The target is the plasmid stabilization system protein ParE from Propionibacteriaceae.

Target sequence: MSRPLHYSPEALAQLDELEIYLVERAGPRIADAYLDRLLAYCDRLAEDPIVGHHRDDLLPGLMTRVFEKSRVVCFLQTSSGVHVIAIYGSGQDWEHHLRDSAP

Starting minibinder sequence: MSEELEKLIDNFLSYLEKIRKNGDKSKNSRLKIFAYYTFIRILDIAKNDDDLSDVISDLEELLSEYADYPDESKGGPEIYEKFEILFEKLR

Modelled complex:
């Protein structure tokens, strides 16, 4: 049984930015296919959330998974379901962006 | 109210106030992530506390509104006031 899957407003904004980026780089067919796979991957986190890295050093309860060596999905599992809080490029300094000590 | 919950509420309201005050909205990405994260932590704690059971639906409704309207330029002032009113009930 899958848990509810939620996206934060900023995660949705990051997905919109990613779509624009991919359309410019690879065209709409490739962009749509990539995004379909990424969204399906996030859906599977709600079904089987388990093979992620625990990153409590960044934010308590934070988990991360790498999608196709290209995107880092940052998420939190609670009693209400799985919450994707951010999706970054693997080459971004995303750990600094999430480190609680530097708001 | 526990010290952990009170601190999370204070942090959440601080993040929202900073988001509201920033003139350059492109600077809000990190604050919005922390605000959402903090709210989800508050909701999870409230769901596990029998004394707070009567505010759960209100919290879930506000989460849905926040997810639809994270930009304070539309409905932002109203939703911040709703957060303040609800969290005063928890204190």
């Amino acid at each position: 049984m899958s848990r509810p899957l939620h996206y934060s407003p900023e995660a949705l904004a990051q997905l919109d930015e990613l779509e624009i980026y991919l359309v410019e780089r690879a065209g709409p067919r490739i962009a749509d296919a990539y995004l379909d796979r990424l969204l399906a991957y996030c859906d599977r986190l709600a079904e089987d959330p388990i093979v992620g890295h625990h990153r409590d050093d960044l934010l308590p309860g934070l988990m991360t998974r790498v999608f196709e060596k290209s995107r880092v999905v940052c998420f939190l599992q609670t009693s209400s379901g799985v919450h994707v809080i951010a999706i970054y490029g693997s080459g971004q300094d995303w750990e600094h962006h999430l480190r609680d000590s530097a708001p | 109210m526990s010290e952990e919950l009170e601190k999370l509420i204070d942090n959440f309201l601080s993040y929202l106030e900073k988001i509201r005050k920033n003139g350059d909205k492109s600077k809000n990405s990190r604050l919005k992530i922390f605000a959402y994260y903090t709210f989800i932590r508050i909701l999870d704690i409230a769901k596990n506390d029998d004394d707070l059971s009567d505010v759960i639906s209100d919290l879930e409704e506000l989460l849905s509104e926040y997810a639809d309207y994270p930009d304070e330029s539309k409905g932002g002032p109203e939703i911040y006031e709703k957060f303040e009113i609800l969290f005063e009930k928890l204190r």

All structures and binding outcomes described here are computed predictions, not measurements.

## Variant 1: positions 47 and 65

The mutations p.Lys47Tyr + p.Glu65Asp make the binder more likely to bind, by the model. Lys47, on the binder's second helix, only grazes the target's loop residues Ser79 and Ser80. Tyr47 packs against both, and neighbouring binder residue Asn48 gains a hydrogen bond to Ser79. Position 65, on the third helix, has no steady target contact before or after. The broad ring is thus the likelier contributor, although neither mutation is tested alone. This variant becomes the template.

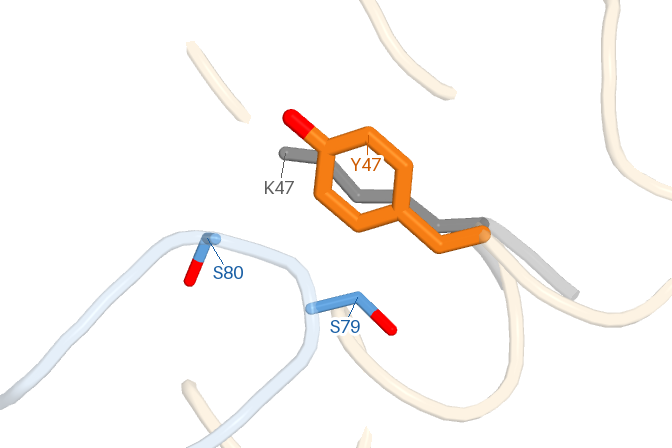
p.Lys47Tyr beside target Ser79 and Ser80, with the old side chain gray, the new one orange and the target's residues blue. Here and below, any dashes link polar atoms that lie close in one sampled model; the text follows the consensus of the predictions, so the two can differ.

## Variant 2: positions 33 and 41

With p.Ile33Thr + p.Arg41Ser, the design scores far below the template. Both positions lie on the second helix, where Ile33 packs against the target's Glu10 and Arg41 brushes its Pro60. The variant has no reliable predicted pose, so its contacts cannot be read. Smaller, polar side chains may leave this face poorly filled, but either mutation could be responsible.

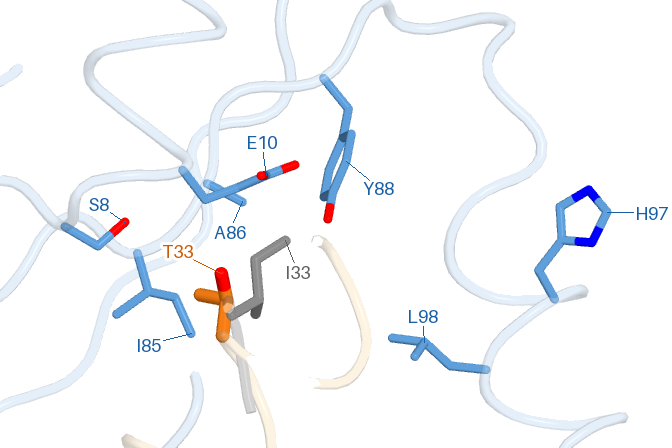
p.Ile33Thr among target residues including Glu10, Ile85 and Leu98.

## Variant 3: positions 29 and 40

The combination p.Ser29Asn + p.Ile40Met is expected to be a weaker binder than the template. On the second helix, binder Ser29 hydrogen-bonds to the target's Glu10, whereas Asn29 merely rests against it. Ile40 packs on the target's strand residues Leu76 and His83, but the longer, unbranched Met40 keeps only His83. Binder Tyr47 also loses its packing on target Ser79. Any of these losses could contribute.

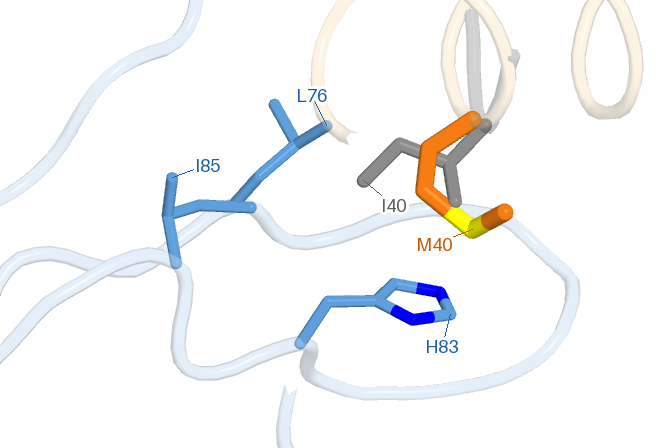
p.Ile40Met with target Leu76, His83 and Ile85.

## Variant 4: positions 43 and 44

Introducing p.Leu43Ile + p.Asp44Asn leaves the design less likely to bind, by the model. Binder position 43 skims the target's Ser80 with either side chain. Asn44, like Asp44, packs on target Thr78 and hydrogen-bonds to Ser79, including its backbone. These contacts do not explain the decline. A neutral amide may accept hydrogen bonds less well than a carboxylate, or isoleucine may suit the second helix less than leucine does.

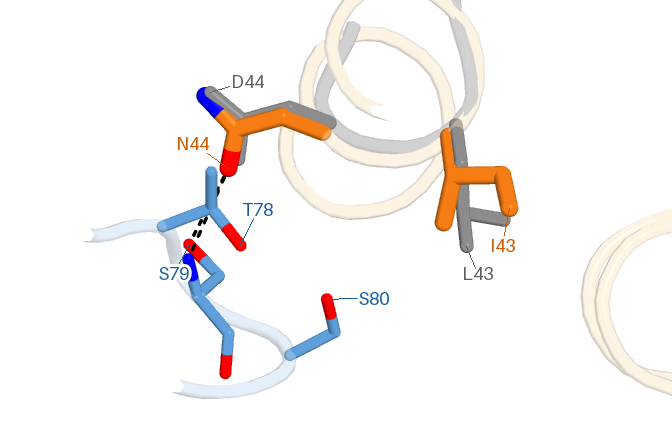
p.Leu43Ile and p.Asp44Asn beside target Thr78, Ser79 and Ser80.

## Variant 5: positions 30 and 66

The pair p.Arg30Lys + p.Tyr66Phe scores about level with the template. From the second helix, binder Arg30 packs on the target's His97 and hydrogen-bonds to the backbone of His97 and Arg99. Lys30 keeps only the packing. On the third helix, Phe66 settles against target Pro9, which Tyr66 hardly reaches, and binder Ala67 replaces Pro70 as another partner of that proline. A loss and a gain may cancel, or both may be minor. The template is unchanged.

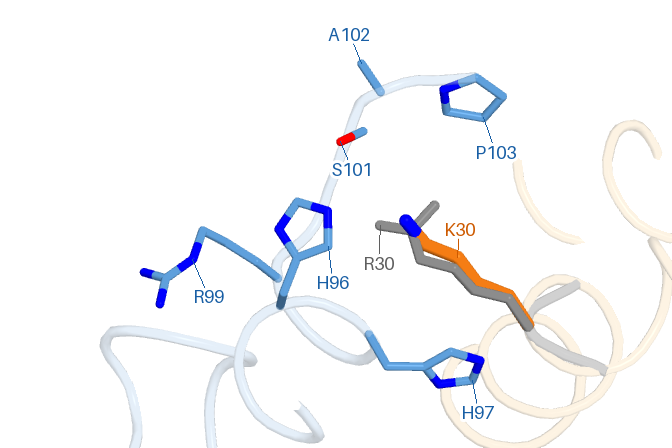
p.Arg30Lys near target His96, His97 and Arg99.

## Variant 6: positions 33 and 40

By the model, p.Ile33Leu + p.Ile40Tyr is much less likely to bind than the template. Binder Leu33 packs on the target's Ile85 and Leu98 instead of Glu10. Tyr40 keeps target His83 but loses Leu76, as methionine does, and binder Tyr36 comes away from Ile85. The new hydrophobic contacts at position 33 evidently do not rescue the design. One reading is that a ring is too bulky at position 40, though leucine may also disturb the fit.

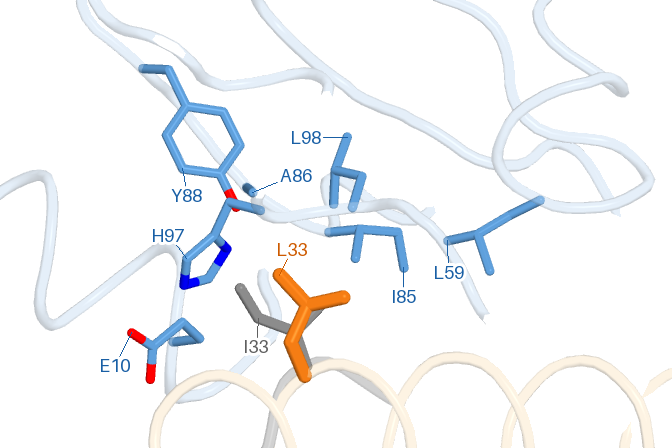
p.Ile33Leu among target residues including Glu10, Ile85 and Leu98.

## Variant 7: positions 36 and 37

The double mutation p.Tyr36Phe + p.Tyr37Phe scores below the template. Each change removes a hydroxyl from the middle of the second helix. Binder Phe36 still packs on the target's Ser8, Pro9 and Ile85, but loses both packing and hydrogen bonding with His83. Phe37 retains target Leu59, Pro60 and Leu76, without the hydrogen bond to the Pro60 backbone. Since most ring packing survives, the result suggests that at least one hydroxyl matters.

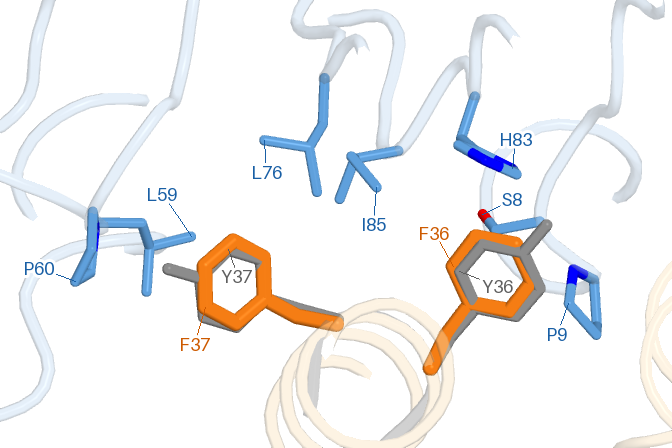
p.Tyr36Phe and p.Tyr37Phe with target Ser8, Pro9, Leu59, Pro60, Leu76, His83 and Ile85.

## Variant 8: positions 34 and 47

After p.Phe34Leu + p.Tyr47Asn, the design is about as likely to bind as the template, by the model. On the second helix, Phe34 spans the target's Leu59 and Leu98, while the smaller Leu34 reaches only Leu59. Asn47 exchanges the ring's packing for a hydrogen bond to target Ser79, and binder Asn48 loses its own.

Elsewhere, binder Ile33 gains target Ala86 and binder Tyr37 gains target Ile85, while Tyr36 stops packing on target His83 and Pro70 leaves target Pro9. The interface appears to compensate, so neither replaced ring seems indispensable. The template keeps both.

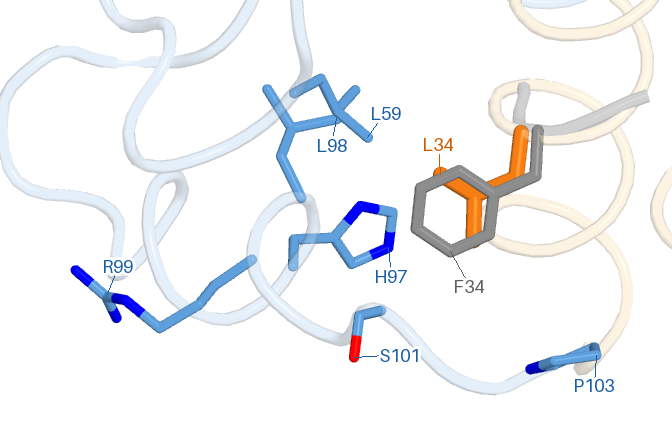
p.Phe34Leu near target Leu59, His97 and Leu98.

## Variant 9: positions 29 and 44

A weaker binder is expected from p.Ser29Arg + p.Asp44Thr. In place of serine's hydrogen bond, binder Arg29 packs on the target's Glu10 and forms salt bridges with Glu10 and Glu17. Thr44, however, makes only glancing contact with target Thr78 and Ser79, and the hydrogen bonds from binder positions 44 and 48 to Ser79 disappear. Salt bridges exposed to water often add little, and here they may fail to repay the loosened hold on the loop.

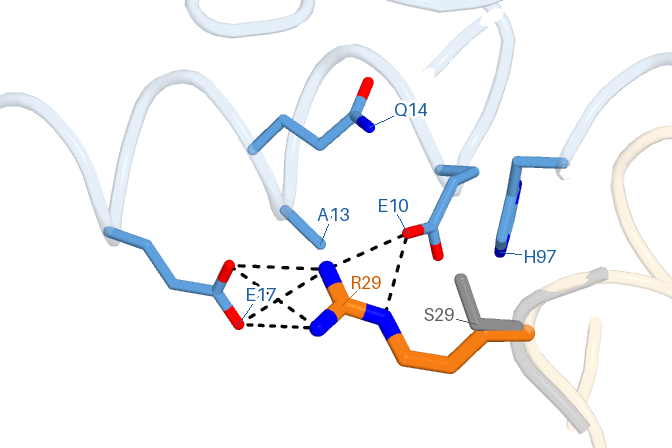
p.Ser29Arg near target Glu10, Gln14 and Glu17.

## Variant 10: positions 43 and 48

The design carrying p.Leu43Tyr + p.Asn48Val scores below the template. On the second helix, Tyr43 packs on the target's Ser80 more fully than leucine does, but binder Tyr47 loses that same contact. Val48 has no polar side-chain group to replace the hydrogen bond from Asn48 to target Ser79. The likely balance is a packing contact moved between rings and a hydrogen bond forfeited.

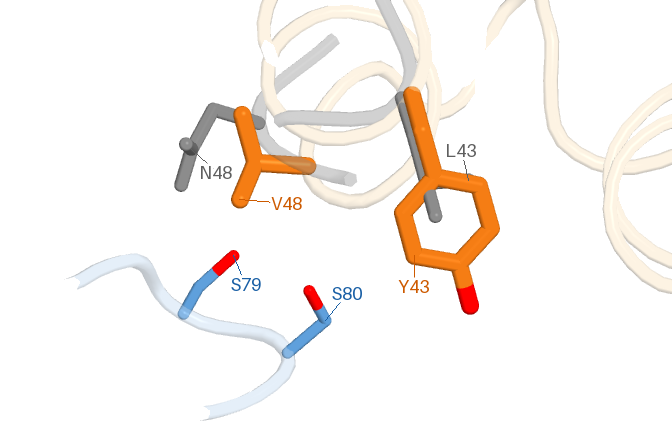
p.Leu43Tyr and p.Asn48Val beside target Ser79 and Ser80.

## Variant 11: positions 30 and 36

With p.Arg30Ser + p.Tyr36Leu, the design is expected to be a much weaker binder. The short binder Ser30 touches the target's Leu98 but loses arginine's backbone hydrogen bonds and its packing on His97. Leu36 retains target Ser8 and Ile85 while giving up Pro9 and His83.

The effects spread: binder Ser29 loses its bond to target Glu10, Tyr47 leaves target Ser79, and Ala67 replaces Pro70 against target Pro9. Binder Phe34 picks up the target's Ser101 and Ala102, apparently too little to offset shrinking two well-connected side chains.

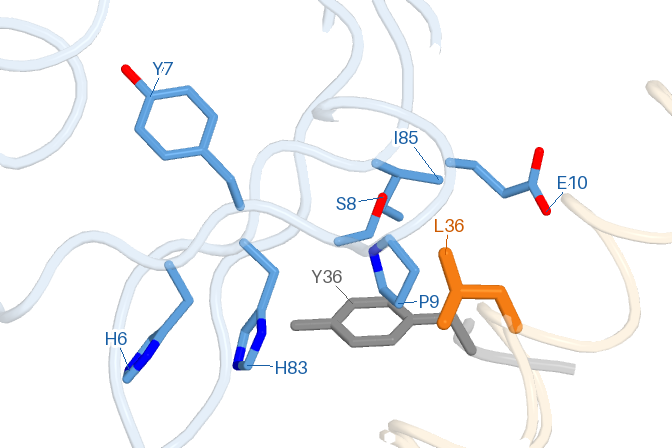
p.Tyr36Leu with target Ser8, Pro9, His83 and Ile85.

## Variant 12: positions 31 and 67

The model finds p.Leu31Ile + p.Ala67Leu less likely to bind than the template. Leu31, on the second helix, packs on the target's terminal Pro103, whereas Ile31 has no lasting contact. On the third helix, Leu67 packs against target Pro9, which alanine only brushes. Binder Pro70 loses that proline, and Asn48 loses its hydrogen bond to target Ser79. The larger residue may shift the binder, although the lost contact at position 31 could also account for the result.

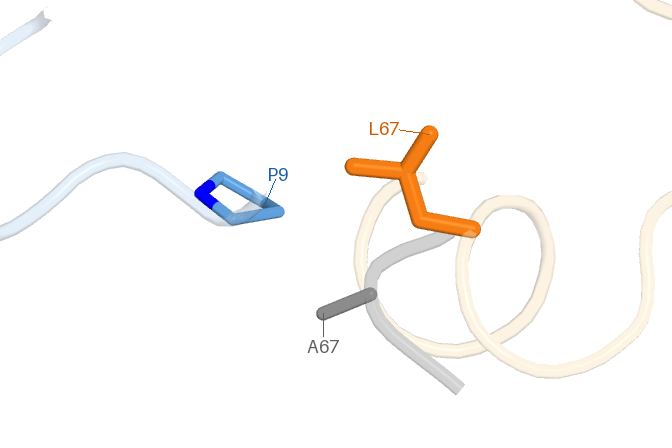
p.Ala67Leu beside target Pro9, with the old binder laid onto the new pose.

## Variant 13: positions 40 and 66

The mutations p.Ile40Val + p.Tyr66Phe give a design expected to be a stronger binder than the template. Binder Val40 is smaller than isoleucine but shares its branched shape, and it keeps both Leu76 and His83 of the target. Phe66 again packs on target Pro9, with binder Ala67 taking over from Pro70.

A nonpolar ring suits proline, and a compact valine may let the helix sit more comfortably. Because p.Tyr66Phe brings no net gain alongside p.Arg30Lys, and neither present mutation is tested alone, the credit stays with the pair. This variant becomes the template.

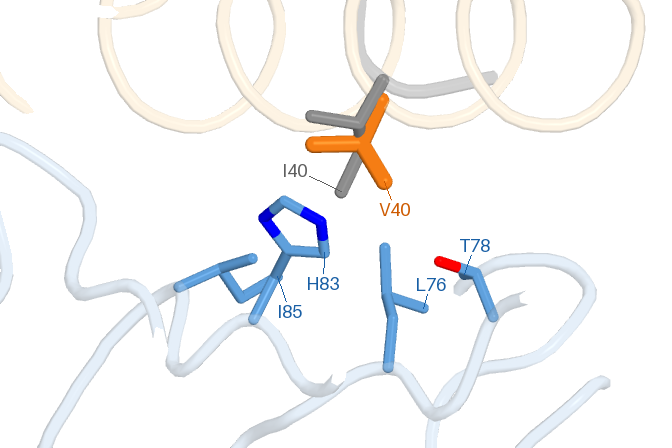
p.Ile40Val with target Leu76, Thr78, His83 and Ile85.

## Variant 14: positions 37 and 66

Against the new template, p.Tyr37Met + p.Phe66Val scores far lower. Binder Met37 packs on the target's Leu59, Leu76 and Ile85, but loses both packing and hydrogen bonding with Pro60. Val66 scarcely reaches target Pro9.

Binder Val40 moves from target Leu76 to Thr78, Phe34 loses target Leu98 to Ile33, and binder Leu63 meets target His6. This reshuffling suggests that one or both of the removed rings help hold the binder in position.

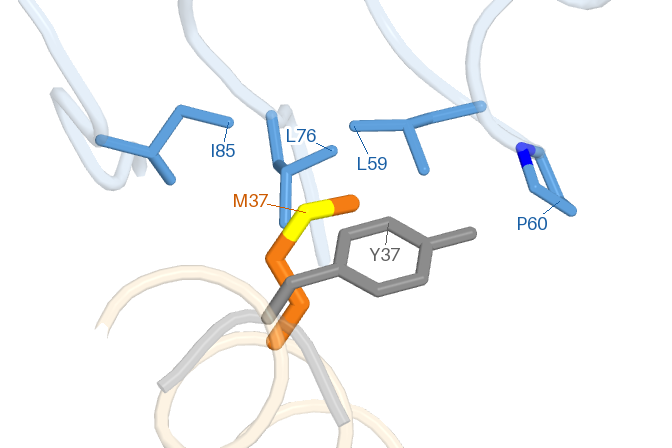
p.Tyr37Met with target Leu59, Pro60, Leu76 and Ile85.

## Variant 15: positions 30 and 36

The combination p.Arg30Lys + p.Tyr36Phe is less likely to bind than the template, by the model. Binder Lys30 packs on the target's His97 and Asp100 but lacks arginine's backbone hydrogen bonds. Phe36 this time keeps all of tyrosine's packing, losing only the hydrogen bond to target His83. With packing preserved, the missing hydrogen bonds are the plausible cause, though their separate shares are unknown.

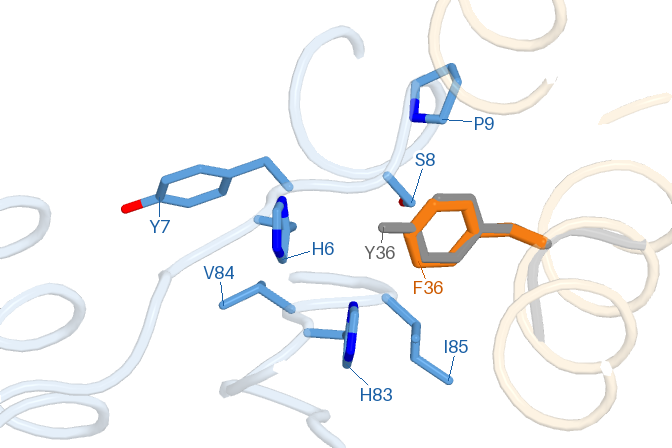
p.Tyr36Phe with target Ser8, Pro9, His83 and Ile85.

## Variant 16: positions 33 and 36

A far weaker binder is expected from p.Ile33Leu + p.Tyr36Lys. In the template, Ile33 rests on the target's Glu10, and Tyr36 lies against its Ser8, Pro9, His83 and Ile85. The model cannot place this variant with confidence, so its contacts are unknown. A flexible, charged lysine is probably a poor substitute for a ring on this partly hydrophobic surface. Leu33 also appears in another sharply lower variant, however, and may share the blame.

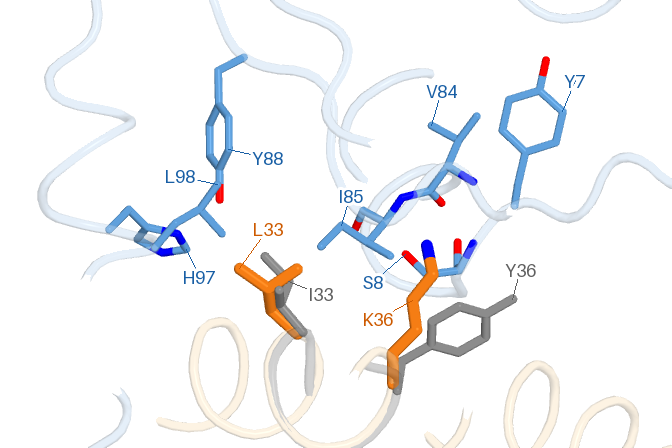
p.Ile33Leu and p.Tyr36Lys near target Ser8, Ile85 and Leu98, with the variant laid onto the earlier design's pose.

## The resulting design and the target's preferences

The best design is variant 13, which carries p.Ile40Val + p.Lys47Tyr + p.Glu65Asp + p.Tyr66Phe. It scores above the starting binder, and its interface is predicted with confidence.

Final sequence: MSEELEKLIDNFLSYLEKIRKNGDKSKNSRLKIFAYYTFVRILDIAYNDDDLSDVISDLEELLSDFADYPDESKGGPEIYEKFEILFEKLR

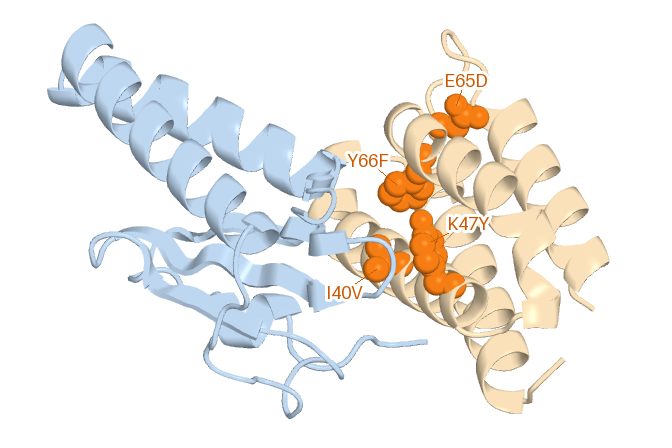
The whole final complex, with the target pale blue, the binder pale orange and the side chains that differ from the start as orange spheres.

The predictions favor an interface carried by the binder's second helix, centred on Tyr36 and Tyr37. Their rings supply packing, and their hydroxyls bond to the target's His83 and Pro60 backbone. They also favor isoleucine at binder position 33 and a compact, branched residue at 40, against target Leu76 and His83. Phe34 covers target Leu59 and Leu98, although leucine is tolerated in one pairing.

At the ends of this helix, the predictions favor well-placed hydrogen bonds: binder Ser29 to target Glu10, Arg30 to the target backbone at His97 and Arg99, and Asp44 and Asn48 to target Ser79. Position 47 can meet that same serine with tyrosine or asparagine. On the third helix, Phe66 and a small Ala67 suit the target's Pro9.

The predictions disfavor designs that replace either central tyrosine, alter Ile33, put a long or bulky residue at 40, or give up hydrogen bonds to the target's Ser79 loop without replacement. Added salt bridges or packing elsewhere do not make up for such changes in these variants. Because every mutation is tested with a partner, each preference for a single position remains an inference.